# Side-chain substitutions in a minibinder against enoyl-(acyl carrier protein) reductase

A site built from a strand, a loop and neighbouring helices poses a mixed chemical problem: a partner must satisfy backbone hydrogen bonds, cover nonpolar side chains and accommodate nearby charges at once. Here the target is an enoyl-(acyl carrier protein) reductase sequence from Actinomycetes, possibly a single domain, and the partner is a 76-residue minibinder.

Target sequence: MRFNSVLPGPILTEVWDTVSEEDRRLSADATALRRLGAADEVASAVAFLASSDAAYITGTELVVDGGWSVKKESK

Starting binder: SFSEGDYIEIRFRGPLVDKNGNPLKDLEELARLIIKEGLGLSDRKDAYIRKTKDGVIIDIFDENNNFIKRIFIKLQ

In silico complex, binder last:
Amino acid sequence: MRFNSVLPGPILTEVWDTVSEEDRRLSADATALRRLGAADEVASAVAFLASSDAAYITGTELVVDGGWSVKKESK
Amino acid sequence: SFSEGDYIEIRFRGPLVDKNGNPLKDLEELARLIIKEGLGLSDRKDAYIRKTKDGVIIDIFDENNNFIKRIFIKLQ
Repeated sequence: MRFNSVLPGPILTEVWDTVSEEDRRLSADATALRRLGAADEVASAVAFLASSDAAYITGTELVVDGGWSVKKESK
Repeated sequence: SFSEGDYIEIRFRGPLVDKNGNPLKDLEELARLIIKEGLGLSDRKDAYIRKTKDGVIIDIFDENNNFIKRIFIKLQ
């Protein structure tokens, strides 16, 4: 039994469709990749952790956020 | 066998809400994407989504109804 976590950052969802284009841009600009992530990109990370390719990976927190969490510290 | 299965927790680092502050129904939409796009199970009856007070759970079974793994999408 393996136990892992995925920590998403800003992602495009149906809710972002109700957010103004300016707010979406500001959120995207807060990431190192300068774009919002897609929900399927988070899904790919989850699928990898669930696969046999990750058989030796347990107890980790995989950050999937386009660098959002580290950008503010790189100044 | 994965009788307890792999446990994968998705932890949002903040609330995933709309501009009005409402919690997102798209935890289920994310769960559907994980099943379909990530795992390739979109047309199979081997993955089940259920809501909980703390998030959404995906339980995955093989073609013989053996439990394989659980994915928990949890709000933090």

All structures and binding effects described here are computed predictions, not measurements. Each trial modifies the reference, meaning the best design so far, and is compared with it. Target residues are always labelled as such; all others belong to the binder.

## Trial 1: Y7→L and R11→Y

Versus the reference, the Y7→L, R11→Y variant is predicted to bind about equally well. Both positions lie in the binder's first strand, which pairs with a target strand. Like tyrosine, L7 makes backbone hydrogen bonds with target R2 and N4 and rests against target F3. Y11 keeps the backbone bond to target V6 but exchanges a salt bridge with target E61 for packing against target S5 and L7, possibly an even trade. Neither substitution is kept.

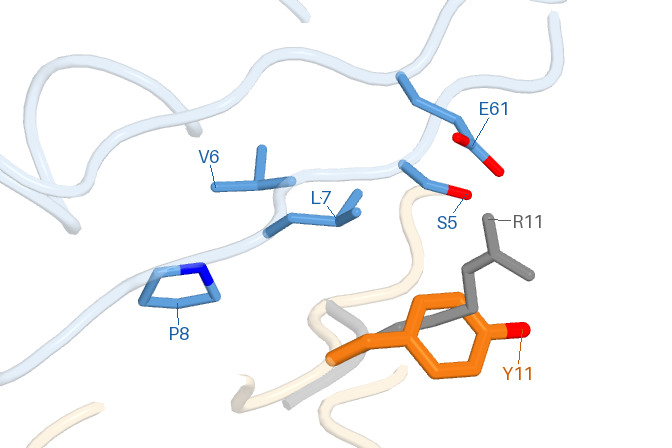
R11→Y, with the old side chain in gray, the new one in orange, and target S5, V6, L7, P8 and E61 in blue. Here and below, any dashes link polar atoms that lie close in one sampled model; the text counts only contacts that most of the models share.

## Trial 2: R11→M, K25→E and L30→P

If the binder takes on R11→M, K25→E and L30→P, its engagement with the target will likely be impaired. In the reference, R11 and loop residue K25 form salt bridges with target E61 and E14, respectively, while L30 in the first helix meets target A39 and V42. The variant cannot be placed reliably. Lost charge pairs and a helix-disrupting proline are both plausible causes.

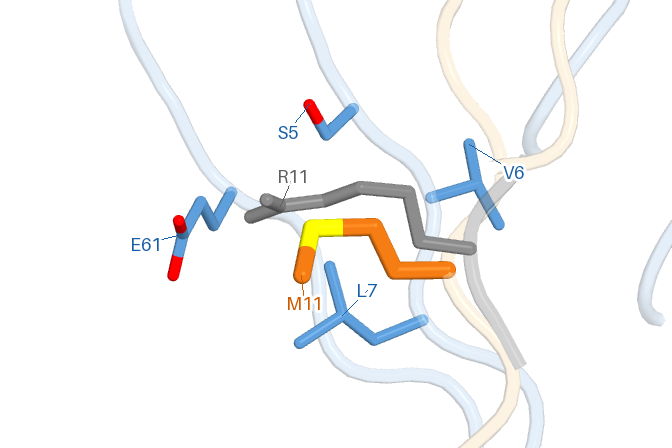
R11→M beside target S5, V6, L7 and E61.

## Trial 3: I8→W

The I8→W variant probably binds the target worse. I8 projects from the first strand onto a nonpolar helical patch formed by target V46, L49 and A50. With tryptophan, no dependable binding geometry emerges, suggesting that the indole is too large for this space.

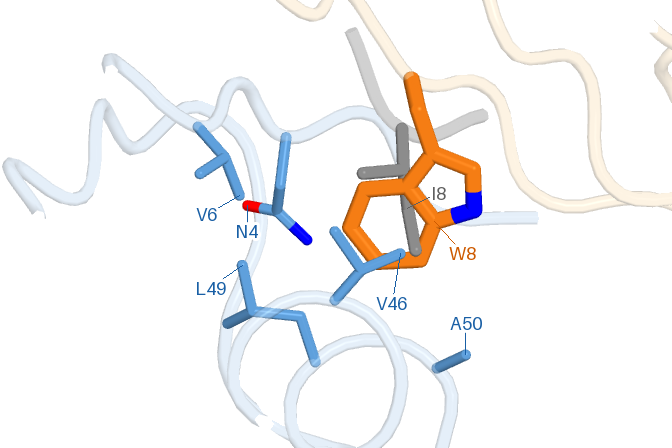
I8→W with target N4, V6, V46, L49 and A50.

## Trial 4: I8→V, E9→D and K69→N

Modeling suggests that I8→V, E9→D and K69→N together loosen binding. All three shorten interface side chains: I8 on the helical patch, E9 against target S5, and K69, which reaches from the fourth strand to hydrogen-bond with the backbone of target A50. Reduced reach may be responsible, but the variant's placement is uncertain and no single substitution can be blamed.

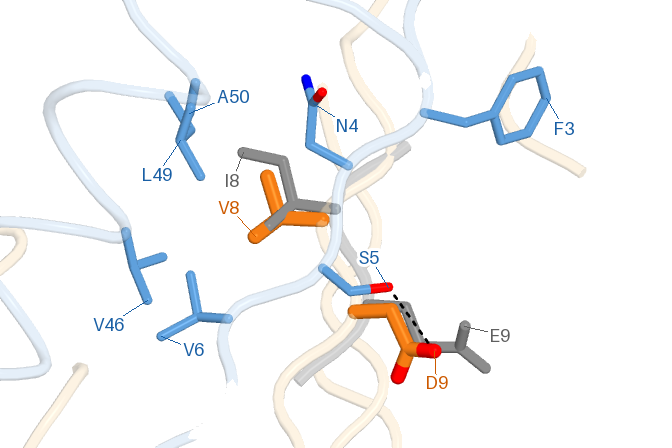
I8→V and E9→D near target F3, N4, S5, V6, V46, L49 and A50.

## Trial 5: V17→L

Versus the reference, V17→L is predicted to bind better. Valine at this loop position only grazes target V15, whereas leucine lightly contacts target I11, T13, V15 and W16. The longer nonpolar side chain may fit the target loop more closely, although such faint contacts offer only a partial explanation. This variant becomes the reference.

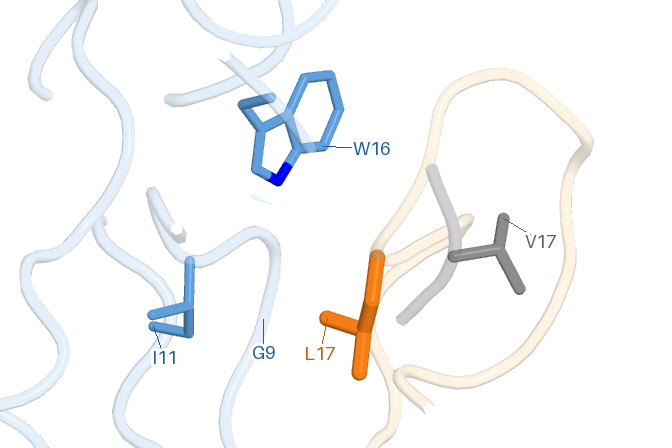
V17→L near target G9, I11 and W16, with the old binder superimposed on the new pose.

## Trial 6: E9→Y and L24→Q

With E9→Y and L24→Q, engagement with the target will likely be impaired. Y9 preserves the backbone bonds to target N4 and V6 and adds packing against target F3 and S5. In the loop, however, L24 lies against target T13 and V15, while Q24 merely brushes the latter. That loss of nonpolar contact may outweigh anything the tyrosine adds.

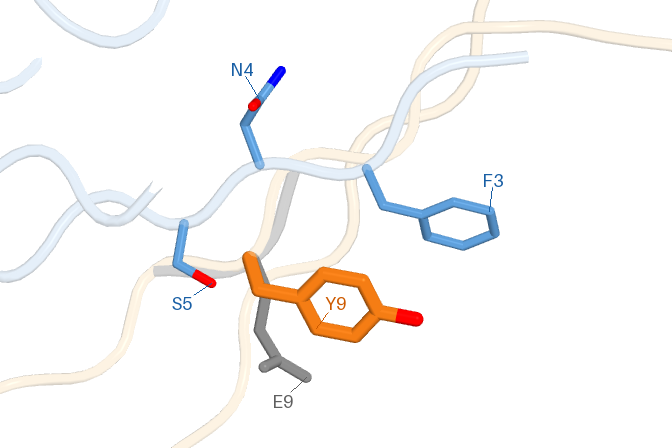
E9→Y beside target F3, N4 and S5.

## Trial 7: D6→K

The D6→K variant is expected to bind the target worse. D6, early in the first strand, forms a salt bridge with target R2; lysine finds no lasting partner. The binder shifts and the strand pairing slips, so that E9 now bonds to the backbone of target R2, and R11 to that of target N4. The original charge pair may therefore help set the strand register.

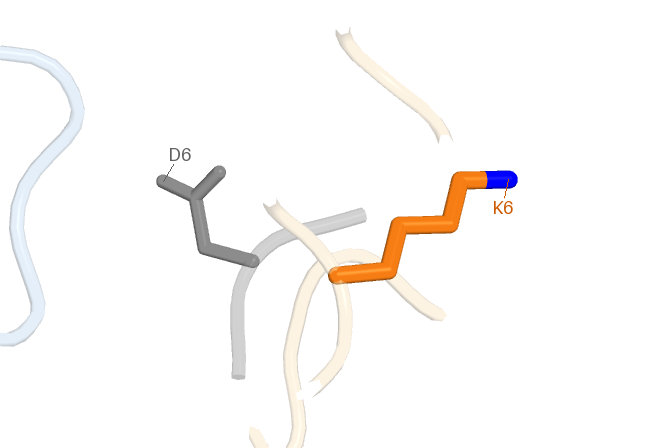
D6→K, with the old binder superimposed on the new pose and no target residue near enough to draw.

## Trial 8: R13→Q and L16→V

The modeled complex suggests that R13→Q with L16→V tightens binding. Just beyond the first strand, Q13 retains arginine's contact with target L7 and backbone bond to target P8, and also meets target W68. V16 lightly touches target I11 and T13, where leucine had no stable contact. Neighbouring L17 gains backbone hydrogen bonds with target I11 and T13, so the benefit may come from extending backbone pairing into the loops. Both substitutions are carried forward.

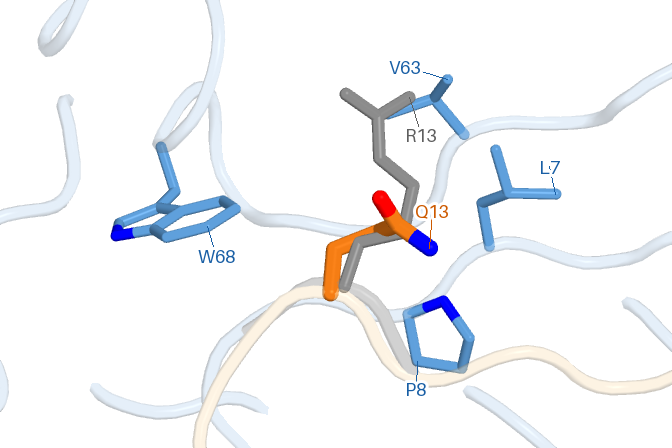
R13→Q with target L7, P8, V63 and W68.

## Trial 9: L24→A and G38→H

Compared with the reference, the L24→A, G38→H variant is predicted to bind worse. A24 gives up leucine's light contact with target T13. In the first helix, G38 skims target A43 and A47, whereas H38 skims target A47, A50 and S51. Packing of D6 against target R2 and of P15 against target P10 also disappears, perhaps because the bulkier histidine alters how the binder sits.

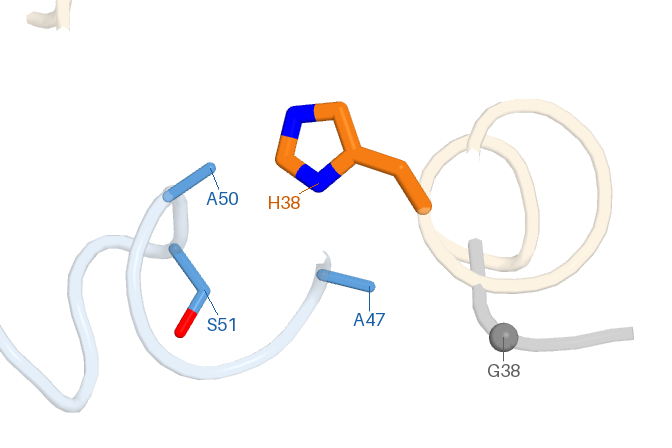
G38→H near target A47, A50 and S51, with the old binder overlaid on the new pose.

## Trial 10: K19→L and L30→M

If the binder takes on K19→L and L30→M, its engagement will likely weaken. Loop residue 19 moves from target E14 to target V19, and M30 rests against target A39 and V42, where leucine only grazed the former. Meanwhile, R11 loses a hydrogen bond to target S5, and D6 and P15 lose the same packing as in trial 9. These losses, or removing a positive charge near target E14, may offset the closer helix contact.

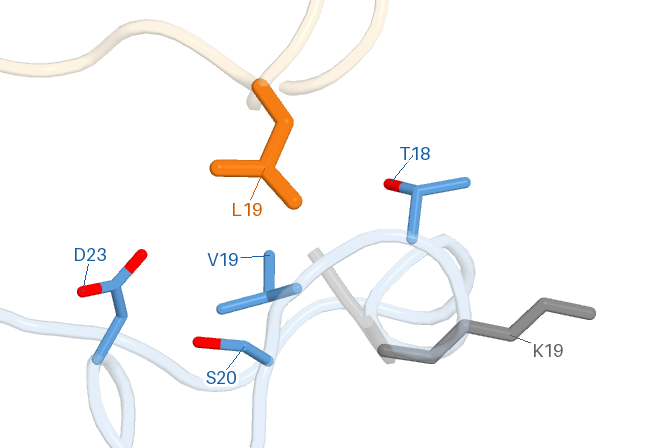
K19→L near target T18, V19, S20 and D23, with the old binder overlaid on the new pose.

## Trial 11: D6→Q and L17→F

The D6→Q, L17→F variant probably binds the target worse. F17 reproduces leucine's backbone bonds and its contact with target L12. Q6 hydrogen-bonds to target R2 and the backbone of target A50 but cannot form the salt bridge. Together with trial 7, this points to the missing negative charge, though a cost from phenylalanine is not excluded.

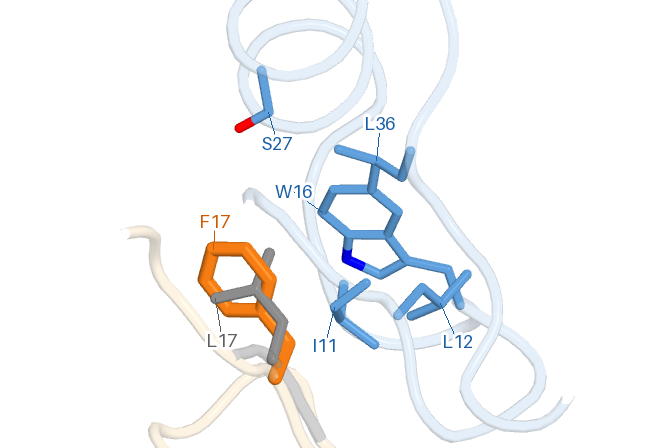
L17→F among target I11, L12, W16, S27 and L36.

## Trial 12: Q13→S and L30→Q

Modeling suggests that Q13→S with L30→Q loosens binding greatly. The variant has no trustworthy bound arrangement, so any explanation rests on the old contacts. Serine may be too short to span target L7 and W68 as Q13 does. Q30 places a polar amide where leucine lightly met target A39, and could also disturb the binder's own packing.

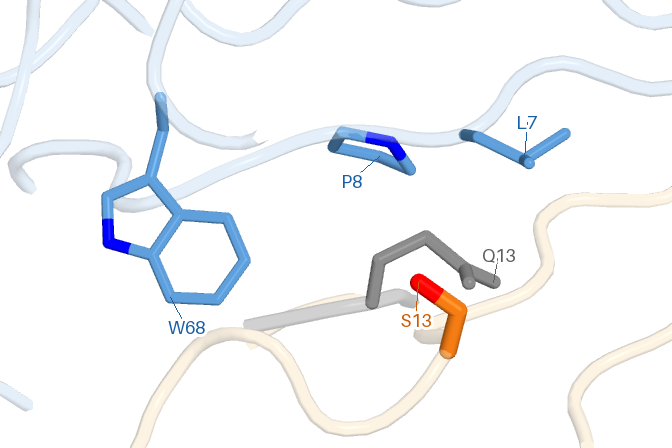
Q13→S beside target L7, P8 and W68.

## Trial 13: I10→F

Versus the reference, I10→F is predicted to bind worse. Isoleucine in the first strand contacts target P8 and V46, and phenylalanine additionally reaches target V6 and V42. However, the binder shifts, and P15 and L17 lose their backbone bonds to target I11. The ring appears to gain local packing at the expense of loop pairing.

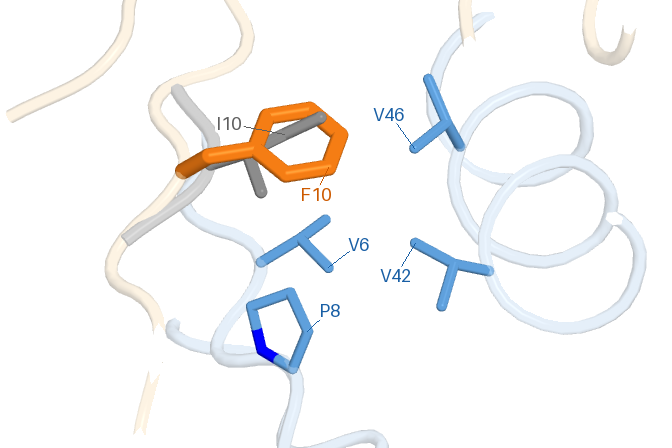
I10→F with target V6, P8, V42 and V46.

## Trial 14: E9→N

If the binder takes on E9→N, its engagement will likely be preserved. Asparagine maintains the backbone bonds to target N4 and V6 and adds contact with target S5, while R11 loses its hydrogen bond to that serine. A negative charge thus seems dispensable at position 9. The reference is unchanged.

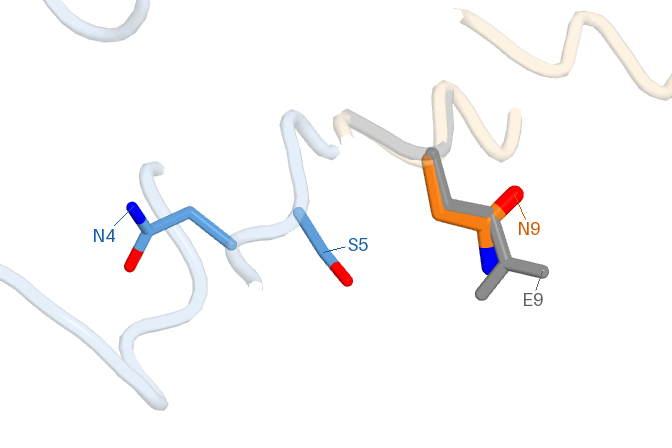
E9→N beside target N4 and S5.

## Trial 15: R11→V

The R11→V variant is expected to bind the target better. Valine gives up arginine's hydrogen bond to target S5 and salt bridge with target E61, keeps the backbone bond to target V6, and settles against target L7. Adjacent F12 gains contact with target I11. Tyrosine also reached target L7 in trial 1 without a net gain, so valine's compact, β-branched shape and preference for strands may be what helps. V11 is carried forward.

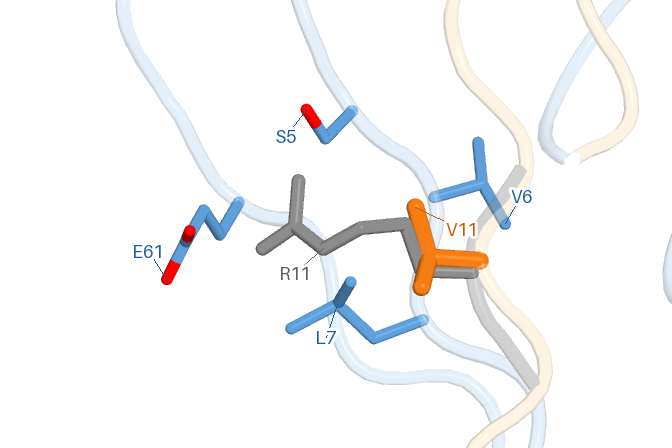
R11→V with target S5, V6, L7 and E61.

## Trial 16: G14→F

The modeled complex suggests that G14→F loosens binding. This loop glycine lies just within reach of target P8, G9, P10 and W68. Phenylalanine presses against the last three, but the binder shifts, and V11, F12 and P15 lose their packing against target L7, I11 and P10, respectively. The ring plausibly acts as a wedge.

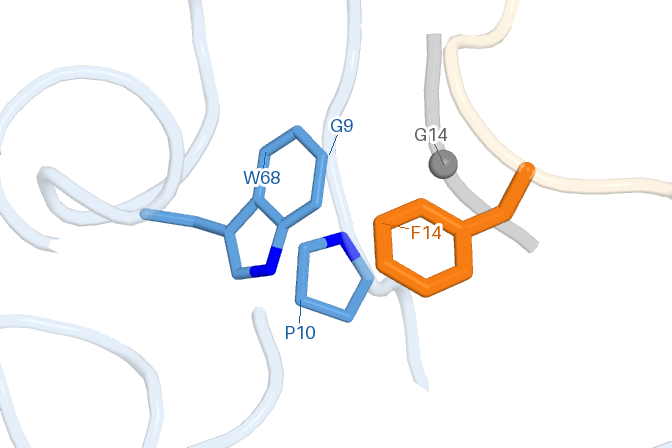
G14→F beside target G9, P10 and W68.

## Trial 17: E9→R, E37→K and K69→L

Versus the reference, the E9→R, E37→K, K69→L variant is predicted to bind better. R9 keeps the strand pairing and hydrogen-bonds to target S5, which glutamate simply lay against. In the first helix, residue 37 still contacts target D40, but lysine replaces a like charge with an opposite one. L69 has less contact with target A50 than lysine did, and K19 gains contact with target W16. Better charge complementarity is a reasonable inference, although the individual contributions are unresolved. All three substitutions are kept.

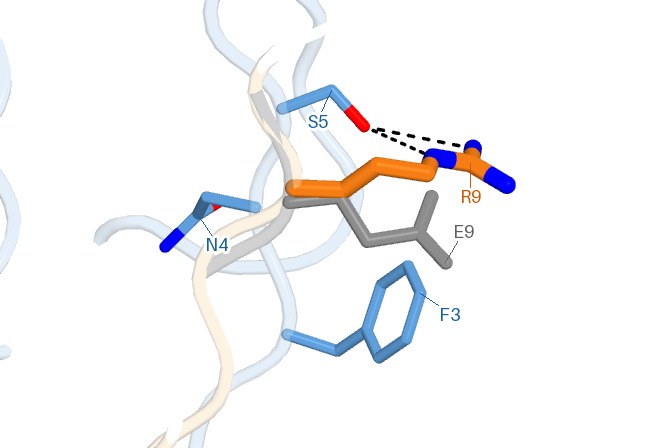
E9→R with target F3, N4 and S5.

## Trial 18: G14→A

With G14→A, engagement with the target will likely be impaired. Alanine turns glycine's light contacts with target G9, P10 and W68 into firmer packing, but P15 loses its contact with target P10, and K19 with target W16. As phenylalanine also displaces P15, this spot seems to have little room even for a methyl group. G14 stays.

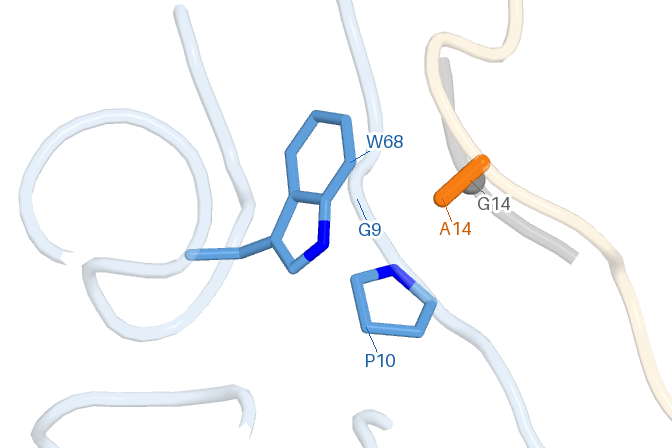
G14→A beside target G9, P10 and W68.

## The final design

The best design is that of trial 17, which is predicted to bind far better than the starting binder and has a confidently modeled interface. It carries E9→R, R11→V, R13→Q, L16→V, V17→L, E37→K and K69→L.

Final binder: SFSEGDYIRIVFQGPVLDKNGNPLKDLEELARLIIKKGLGLSDRKDAYIRKTKDGVIIDIFDENNNFILRIFIKLQ

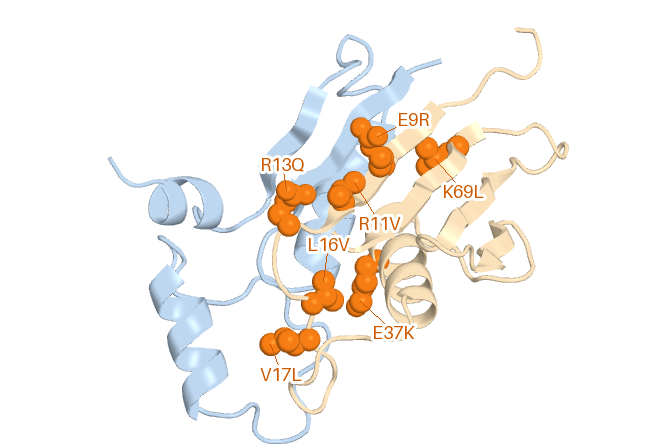
The final complex, with the target in pale blue, the binder in pale orange, and side chains that differ from the start as orange spheres.

## What this target wants from a binder

The predictions favor extended backbone pairing: binder positions 7, 9 and 11 with target R2, N4 and V6, continued by positions 13, 15 and 17 with target P8, I11 and T13. Positions 7 and 9 accept some variety. Elsewhere, the models prefer an acidic residue at 6 facing target R2, a compact valine at 11, glycine at 14 and leucine at 17. Glutamine at 13, against target L7 and W68, is favored in combination with valine at 16.

Beside this pairing, medium-sized aliphatic residues I8, I10, L33 and I34 cover the helical surface formed by target A39, A43, V46, L49 and A50, while F12 covers target P8 and I11. Lysine at 37, near target D40, and arginine at 9 are supported only as part of a combined change.

The predictions disfavor aromatic bulk at 8 or 10, added side-chain volume at 14 and loss of the negative charge at 6. Replacing L24 or L30 also fares poorly, though always alongside other substitutions. Extra local contact tends not to improve predicted binding when it displaces the paired strand or loop.